User: The target is a lipocalin-like domain-containing protein from Flavobacteriales, and the binder is a nanobody, with each chain numbered sequentially from its first residue as shown.
Target sequence: MKKILMMSLGVFALMSCSNDDENENAVSIVGTWKESKIVIYNGTNNAVLDTELPDDCDKKNTYEFTSNGILNSKIFYTKSDGICEEDGFFSESYTYDPATKKITVAGTTTDVIQLTQNELQIVYDVNDENGDGVDDQVVMFMYR
Starting nanobody: EVQLVESGGGLVQAGGSLRLSCVASGIKYYSLIQAWYRQPPGNERDWVATIGLLVIGYADSVKGRFTVSRDNAKNTLYLQMNSLEPEDTATYYCWDRDRKIWGQGTLVTVSS

In silico complex, binder last:
């Protein structure tokens, strides 16, 4: 039995679990993210079906995950005449569970494939109704 | 190729309700952000509602009366319109942001 480290009022700490090198440094989702791309994967073989890059207007969008569980989204769109206008601002509750990698936004839960210091990948599943029985995946790639 | 087809428009009395549908057709269609727009007779196309994985929102003129929703299994976007007013008369269009495509529109006429 090795030492138990204290993190608070001298009850215990876990700074130096002997021979264990694990740390509690989890990358946080909190921050402001921007879209880098959307990739669509074939559910049967994971091949890339399509990659969509943001246009100049989409590049202005921001998605801010706050530490108190609010997702603030600032959305721009390109009008039919090509002008990037109309600033939509959306606030929704979110939760993220790093143990399960599940994120819930406005009552919809999905998977986070990747969360690093500078990259976030969120899955949006759809059913495949063409009869092969395997859902394709749409993954939003984001950076900060 | 992906096509969007709106349906559910028609003539309705003021105070009534309609539900519009926008069905996406095409192999393996997927979208993260979709919206409803409307074009009143003789006017420009106005934003109505947006829904996506990370967003949902409404124009002030429809808040509390209209509800946007999706059924991903059916690749269908919905607009539930309640408490309709004559000012809601317009051609309603669905918009797919990720594909940059519009539907052909469905006409809603609200009579007093």
């Amino acid at each position: 039995m090795k030492k138990i480290l204290m993190m608070s009022l001298g009850v215990f700490a876990l700074m130096s679990c002997s021979n264990d090198d694990e740390n509690e440094n989890a990358v946080s989702i909190v921050g402001t993210w921007k879209e880098s791309k959307i990739v669509i994967y074939n559910g049967t073989n994971n091949a890339v079906l399509d990659t969509e890059l943001p246009d100049d207007c989409d590049k202005k969008n921001t998605y801010e995950f706050t530490s108190n569980g609010i997702l603030n989204s600032k959305i721009f769109y390109t009008k039919s005449d090509g002008i990037c206008e109309e600033d939509g601002f959306f606030s929704e509750s979110y939760t993220y569970d790093p143990a399960t990698k599940k994120i819930t936004v406005a009552g919809t839960t999905t998977d986070v494939i990747q969360l690093t210091q500078n990259e976030l990948q969120i899955v949006y599943d759809v059913n495949d109704e063409n009869g092969d029985g395997v859902d394709d995946q749409v993954v939003m790639f984001m950076y900060r | 190729e992906v096509q969007l087809v709106e349906s559910g428009g028609g003539l309705v009395q003021a105070g009534g309700s309609l539900r519009l549908s926008c069905v996406a057709s095409g192999i393996k269609y997927y979208s993260l952000i979709q919206a409803w727009y409307r074009q009143p007779p003789g006017n420009e196309r106005d934003w109505v509602a947006t829904i996506g994985l990370l967003v949902i929102g409404y124009a002030d003129s429809v808040k509390g009366r209209f509800t946007v929703s999706r059924d991903n299994a059916k690749n269908t976007l919905y607009l539930q319109m309640n408490s309709l007013e004559p000012e809601d008369t317009a051609t309603y269009y669905c918009w797919d942001r990720d594909r940059k495509i519009w539907g052909q529109g469905t006409l809603v006429t609200v009579s007093s």
Every structure and binding effect discussed here is computed, not measured in a laboratory. Trial 1 makes two swaps together, Leu54→Lys and Gly57→Glu, both in CDR2. What happens?

Expert: In the starting design, the binder's Leu54 sits against the target's Tyr63, Leu71 and Met142, and its backbone hydrogen-bonds to Ser73. Gly57 only grazes the target's Phe90. With both swaps made, the variant is far inferior by the score, so the starting design remains the best so far. The model gives no reliable placement for the variant, which leaves no new contacts to read. A likely factor is the charge that Lys54 would bring to a greasy patch, but Glu57 arrived with it and the two effects can't be separated.

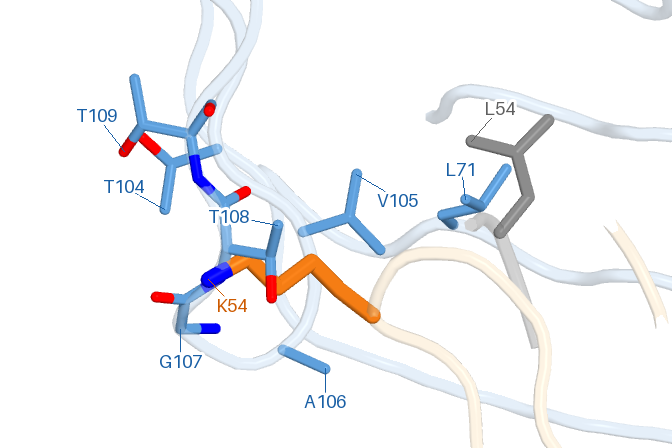
Close-up of Leu54→Lys laid onto the earlier design's pose, with the old side chain gray, the new one orange and the target's Leu71, Thr104, Val105, Ala106, Gly107, Thr108 and Thr109 blue. Only one of the repeated predictions is pictured each time, with dashes for its possible hydrogen bonds; only those that persist from model to model count as bonds in the text.

User: Trial 2 makes one swap on that same starting design, Gly57→Ala. Does so small a change matter?

Expert: The old residue has no side chain and just brushes the target's Phe90. Predicted binding is much weaker with Ala, and the swap is not kept. Again the model finds no placement it can trust, so the contacts don't explain the drop. One inference is that there is little room here for even a methyl group.

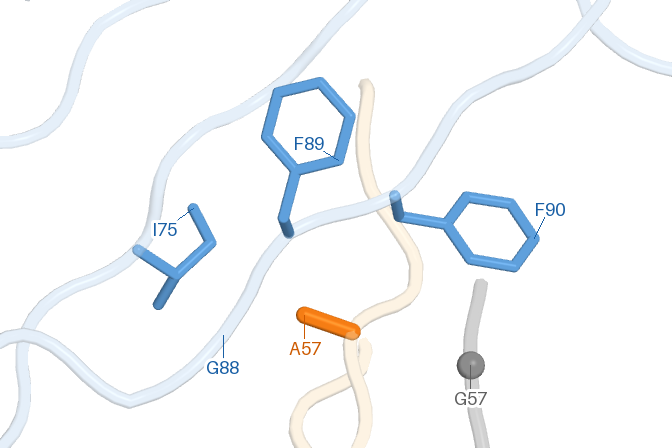
Close-up of Gly57→Ala, with the target's Ile75, Gly88, Phe89 and Phe90.

User: Trial 3 pairs Leu32→Asn in CDR1 with Leu54→Ala in CDR2. What were those leucines doing?

Expert: Leu32 packs against the target's Ile38, Tyr124 and Met140, while Leu54 has the contacts described in trial 1. The double variant ranks far lower, and the starting design stays in place. No dependable pose emerges here either. Both swaps take away greasy surface, one by adding polarity and the other by shrinking the side chain, which probably hurts, though the blame can't be divided between them.

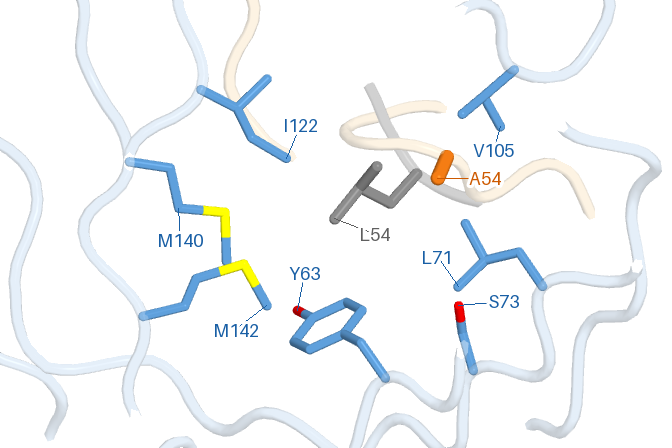
Close-up of Leu54→Ala laid onto the earlier design's pose, with the target's Tyr63, Leu71, Ser73, Val105, Ile122, Met140 and Met142.

User: Trial 4 combines Ser31→Ala in CDR1 with Arg97→Tyr in CDR3. How does that compare?

Expert: Ser31 makes only slight contact with the target's Tyr124. Arg97 does more, forming a salt bridge with Asp58. Even so, the variant is superior by the score and becomes the best design so far. Tyr97 now packs on the target's Ile75 and Tyr77 and hydrogen-bonds to Asp87, while the backbone of Ala31 hydrogen-bonds to Tyr124. In the framework, the backbone of Asn72 gains a hydrogen bond to Asn127. Perhaps an aromatic ring with a hydroxyl suits this mix of greasy and acidic neighbors better than a pure charge does, but the swaps were not tested apart.

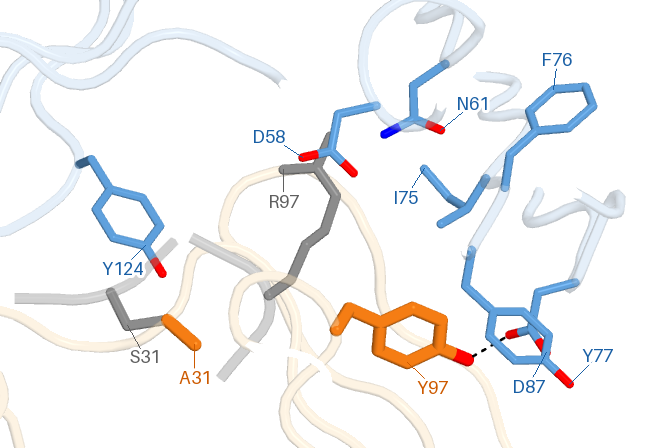
Close-up of Arg97→Tyr and Ser31→Ala, with the target's Asp58, Asn61, Ile75, Phe76, Tyr77, Asp87 and Tyr124.

User: Trial 5 builds on that design with Tyr29→Ser in CDR1 and Leu54→Ile in CDR2. What is at stake?

Expert: Tyr29 packs on the target's Ile40 and Glu52, and Leu54 still fills its greasy patch. The pair is expected to reduce affinity, so neither swap is carried forward. Ser29 has no lasting contact with the target. Ile54 keeps its greasy neighbors and adds Ile122, but loses the backbone hydrogen bond to Ser73. Nearby, Leu32 lets go of Tyr124. Ser is probably too small to replace what Tyr29 did, although Ile54 may share the cost.

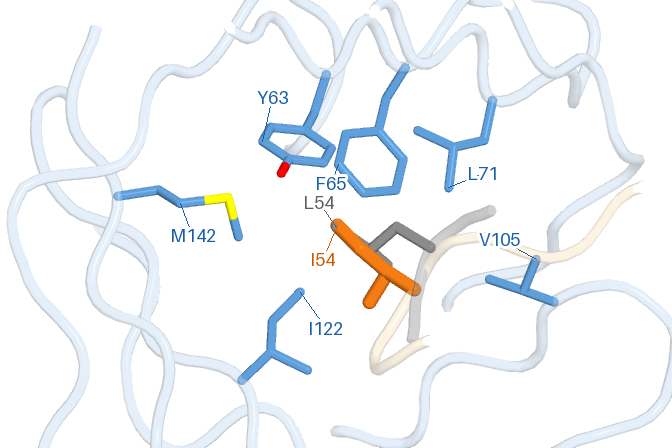
Close-up of Leu54→Ile, with the target's Tyr63, Phe65, Leu71, Val105, Ile122 and Met142.

User: In trial 6, position 29 changes differently, Tyr29→Arg, alongside Ile56→Leu in CDR2. What does the prediction say?

Expert: Before the change, Tyr29 rests on Ile40 and Glu52, and Ile56 on Glu92, all residues of the target. Predicted affinity rises, and this variant takes over as the best design so far. Arg29 forms a salt bridge with Glu52, and Leu56 keeps Glu92 while also reaching Ala106. There are losses too: Tyr30 no longer packs on Tyr124, and Asn72 gives up its bond to Asn127. Opposite charges meeting at position 29 offer a plausible reason, but Leu56 may have contributed.

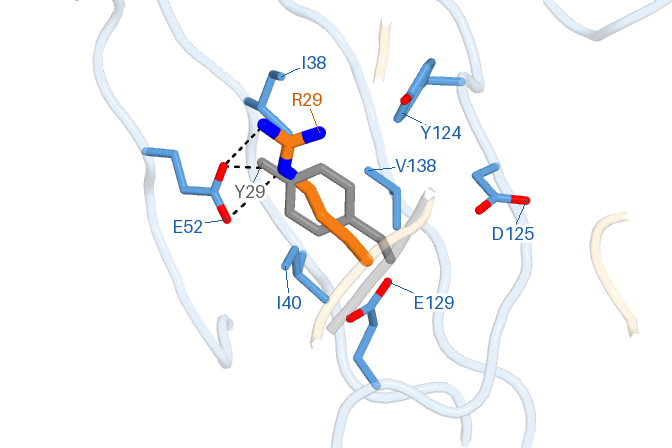
Close-up of Tyr29→Arg, with the target's Ile38, Ile40, Glu52, Tyr124, Asp125, Glu129 and Val138.

User: Trial 7 brings Gly57→Ala back on this new background, together with Lys28→Arg in CDR1. Is the result any different?

Expert: Lys28 lies at the edge of the interface, just touching the target's Glu129, and Gly57 still skims Phe90. The variant ranks lower, though the fall is less severe than in trial 2, and the best design so far is unchanged. Arg28 touches Glu129 as lightly as Lys did. Ala57 now packs on Phe90, yet Leu56 loses Glu92. Crowding at position 57 remains a reasonable guess, and Arg28, which keeps the positive charge, shows no clear gain.

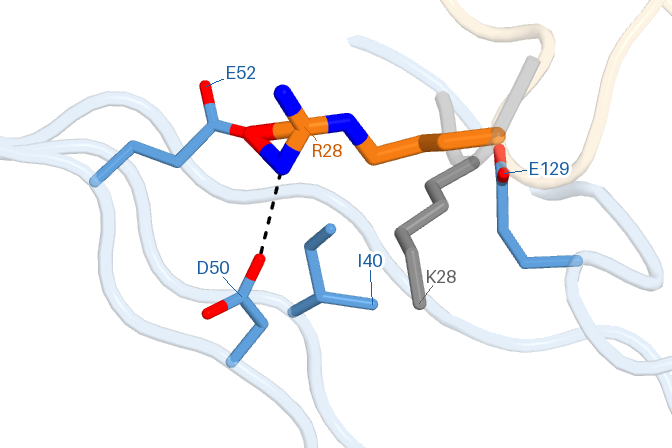
Close-up of Lys28→Arg, with the target's Ile40, Asp50, Glu52 and Glu129.

User: Trial 8 is a single swap in CDR1, Tyr30→Gly. What does removing that whole side chain do?

Expert: In the current best, Tyr30 packs on the target's Asp125. Without its ring, predicted binding is stronger, and Gly30 is carried forward. The backbone at Gly30 now hydrogen-bonds to Tyr124 and Asp125, and the neighboring Lys28 gains a salt bridge with Asp50. The bulky ring was probably worth less beside a charged Asp than the polar contacts that form in its absence.

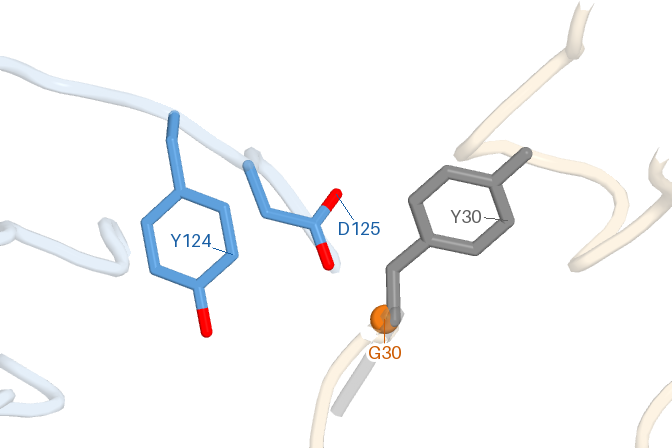
Close-up of Tyr30→Gly, with the target's Tyr124 and Asp125.

User: Trial 9 moves to CDR3 with Lys100→His. What does the lysine contribute?

Expert: Lys100 forms salt bridges with the target's Asp55 and Asp58 and packs on Thr78. By the score, His is about level with it, so the best design so far keeps Lys. His100 hydrogen-bonds to Asp55 but has neither salt bridge. That it still holds its own suggests a polar partner for Asp55 may be enough here, though the contacts alone would have led one to expect a loss.

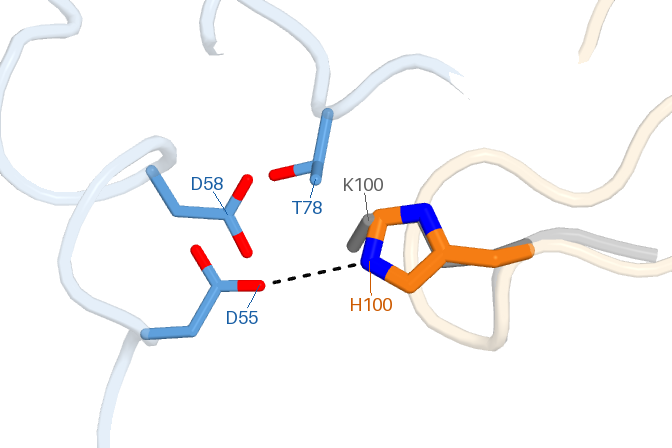
Close-up of Lys100→His, with the target's Asp55, Asp58 and Thr78.

User: Trial 10 joins Ile27→Phe in CDR1 with Val55→Gln in CDR2. Where do those two sit?

Expert: Ile27 is peripheral, lightly touching the target's Glu129, whereas Val55 packs on Ile75 and Phe90. Together the swaps are inferior by the score and are dropped. Phe27 touches no more than Ile did. Gln55 holds on to Phe90 but exchanges Ile75 for Ser73. Leu54 loses its backbone bond to Ser73, and Tyr97 loses Tyr77, although the binder's Trp95 picks up that same Tyr77. A polar Gln is likely a poorer match for greasy neighbors than Val, with the caveat that Phe27 changed too.

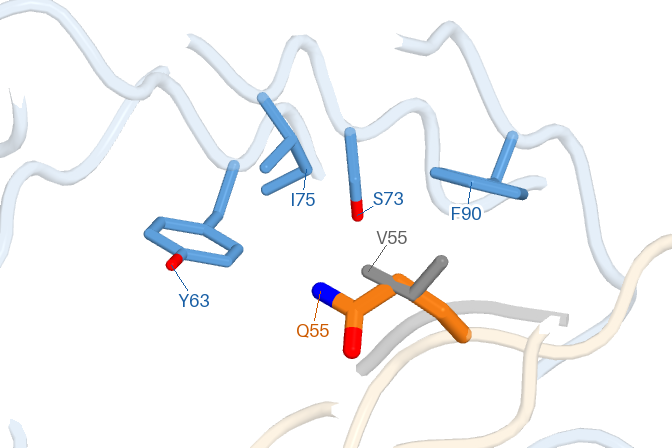
Close-up of Val55→Gln, with the target's Tyr63, Ser73, Ile75 and Phe90.

User: Trial 11 tests Leu53→Tyr by itself in CDR2. Does a larger, aromatic residue fit?

Expert: Leu53 packs on the target's Ile122, Tyr124 and Met140. Tyr in its place is expected to reduce affinity, so Leu53 stays. The new ring keeps Tyr124 and meets Thr110, but gives up Ile122 and Met140. Elsewhere Leu56 parts from Ala106 and Asn72 from Asp125. The larger, more polar side chain seems to suit this greasy spot less well than Leu.

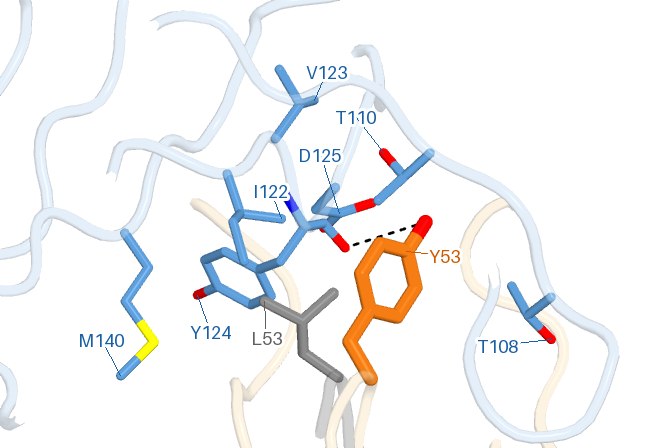
Close-up of Leu53→Tyr, with the target's Thr108, Thr110, Ile122, Val123, Tyr124, Asp125 and Met140.

User: Trial 12 returns to position 54 with Leu54→Gly and nothing else. What does that isolate?

Expert: It isolates the Leu54 side chain, which packs on the target's Tyr63, Leu71 and Met142. Predicted affinity falls sharply, and the swap is rejected. Gly54 makes only faint contacts, the backbone bond to Ser73 is gone, and the whole binder shifts in the model. Lys28 loses Asp50 and Tyr97 loses Tyr77 as well. The simplest inference is that the greasy patch needs a side chain to fill it.

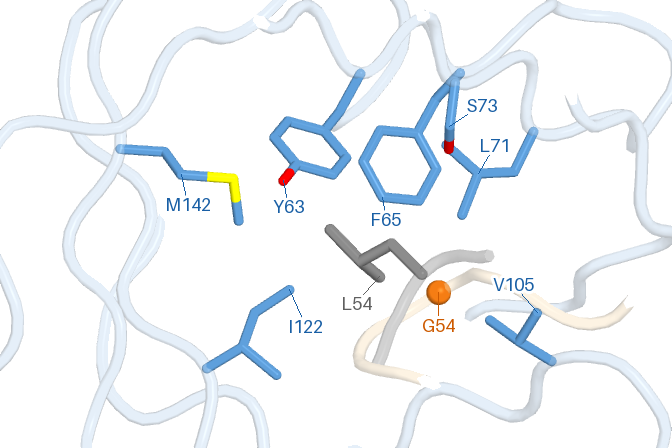
Close-up of Leu54→Gly, with the target's Tyr63, Phe65, Leu71, Ser73, Val105, Ile122 and Met142.

User: Trial 13 sets Ile27→Asn in CDR1 beside Tyr97→Ile in CDR3. What does Tyr97 do by this stage?

Expert: It packs on the target's Ile75, Tyr77 and Asp87 and hydrogen-bonds to Asp87, while Ile27 still just touches Glu129. The double variant ranks lower, leaving the best design so far as it was. Ile97 has only weak contact with Phe76 and Tyr77, and Asn27 stays marginal. The salt bridge from Lys28 to Asp50 is also lost. Ile cannot replace the hydroxyl's hydrogen bond, which probably accounts for part of the drop, though Asn27 may play a role.

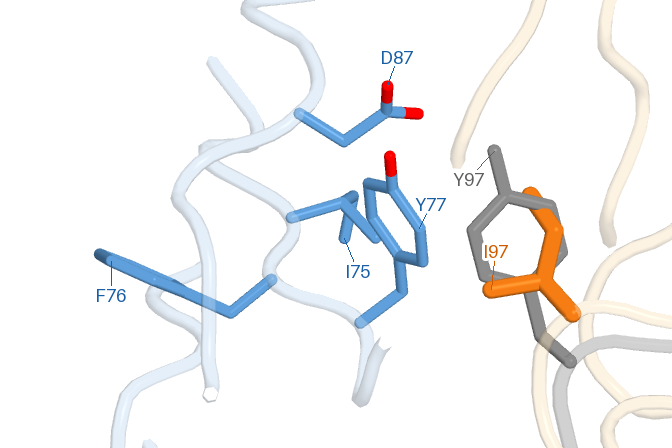
Close-up of Tyr97→Ile, with the target's Ile75, Phe76, Tyr77 and Asp87.

User: Trial 14 makes two CDR1 swaps, Arg29→Ser and Leu32→Val. What would they disturb?

Expert: Arg29 packs on the target's Ile38, Ile40, Glu52 and Val138, with a salt bridge to Glu52 and a hydrogen bond to Tyr124. Leu32 packs on Tyr124 and Met140. Predicted binding is far weaker with both replaced, and neither is kept. Ser29 is left with a backbone hydrogen bond to Asn127, and Val32 trades Met140 for Ile38. Lys28 loses Asp50 too. Losing the long, charged Arg side chain is the likelier main cause, but the pairing prevents a firm verdict.

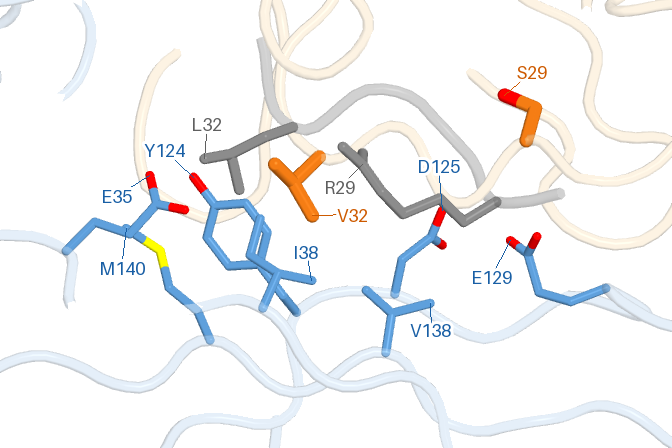
Close-up of Arg29→Ser and Leu32→Val, with the target's Glu35, Ile38, Tyr124, Asp125, Glu129, Val138 and Met140.

User: Trial 15 is Ile33→Lys, alone in CDR1. Can a charge work there?

Expert: Ile33 packs on the target's Ile75. With Lys the score is practically unchanged, so the swap is not adopted. Lys33 still packs on Ile75, and adds a salt bridge with Glu35 and a hydrogen bond to Tyr63. Against that, Lys28 loses its salt bridge with Asp50, and Leu54 its backbone bond to Ser73. The new charge pairing may simply be offset by those losses.

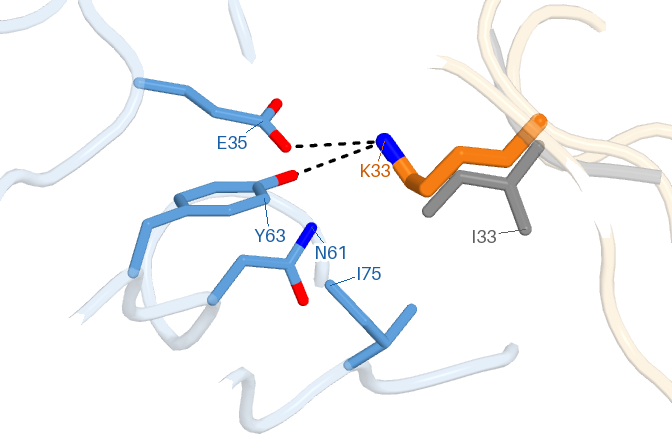
Close-up of Ile33→Lys, with the target's Glu35, Asn61, Tyr63 and Ile75.

User: Which design is the overall best, and how does it compare with the start?

Expert: It is the one reached in trial 8, carrying Tyr29→Arg, Tyr30→Gly, Ser31→Ala, Ile56→Leu and Arg97→Tyr. It is far superior to the starting design by the score, and its modelled interface is confident.
Final sequence: EVQLVESGGGLVQAGGSLRLSCVASGIKRGALIQAWYRQPPGNERDWVATIGLLVLGYADSVKGRFTVSRDNAKNTLYLQMNSLEPEDTATYYCWDYDRKIWGQGTLVTVSS

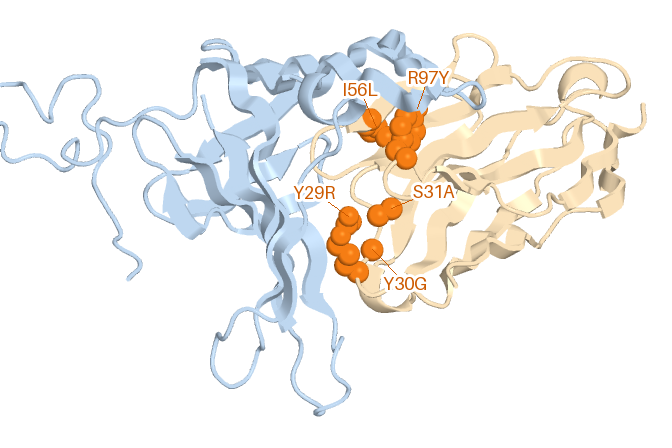
The whole final complex, with the target pale blue, the binder pale orange and the side chains that differ from the start shown as orange spheres.

User: So what does this target want from a binder?

Expert: The predictions favor a greasy CDR2 center flanked by polar and charged contacts. Position 54 has the clearest demand: Leu fits among the target's Tyr63, Leu71 and Met142, and removing its side chain alone is very costly. Leu also beats Tyr at 53, and Val55 looks preferable to Gln, though that test included a second swap. Position 57 is best left as Gly.

In CDR1, position 29 favors a long, positively charged Arg that can reach Glu52, and Ser did poorly there both times, always with a partner swap. Gly suits position 30, where the backbone does the bonding. Leu32 is the safer choice, since both alternatives fell in paired trials. Position 33 tolerates either Ile or Lys.

In CDR3, Tyr97 appears to combine ring packing with a hydrogen bond to Asp87, while position 100 accepts Lys or His near Asp55. What to avoid, then, is polarity or lost bulk in the greasy center, added bulk at 57, and a short side chain at 29.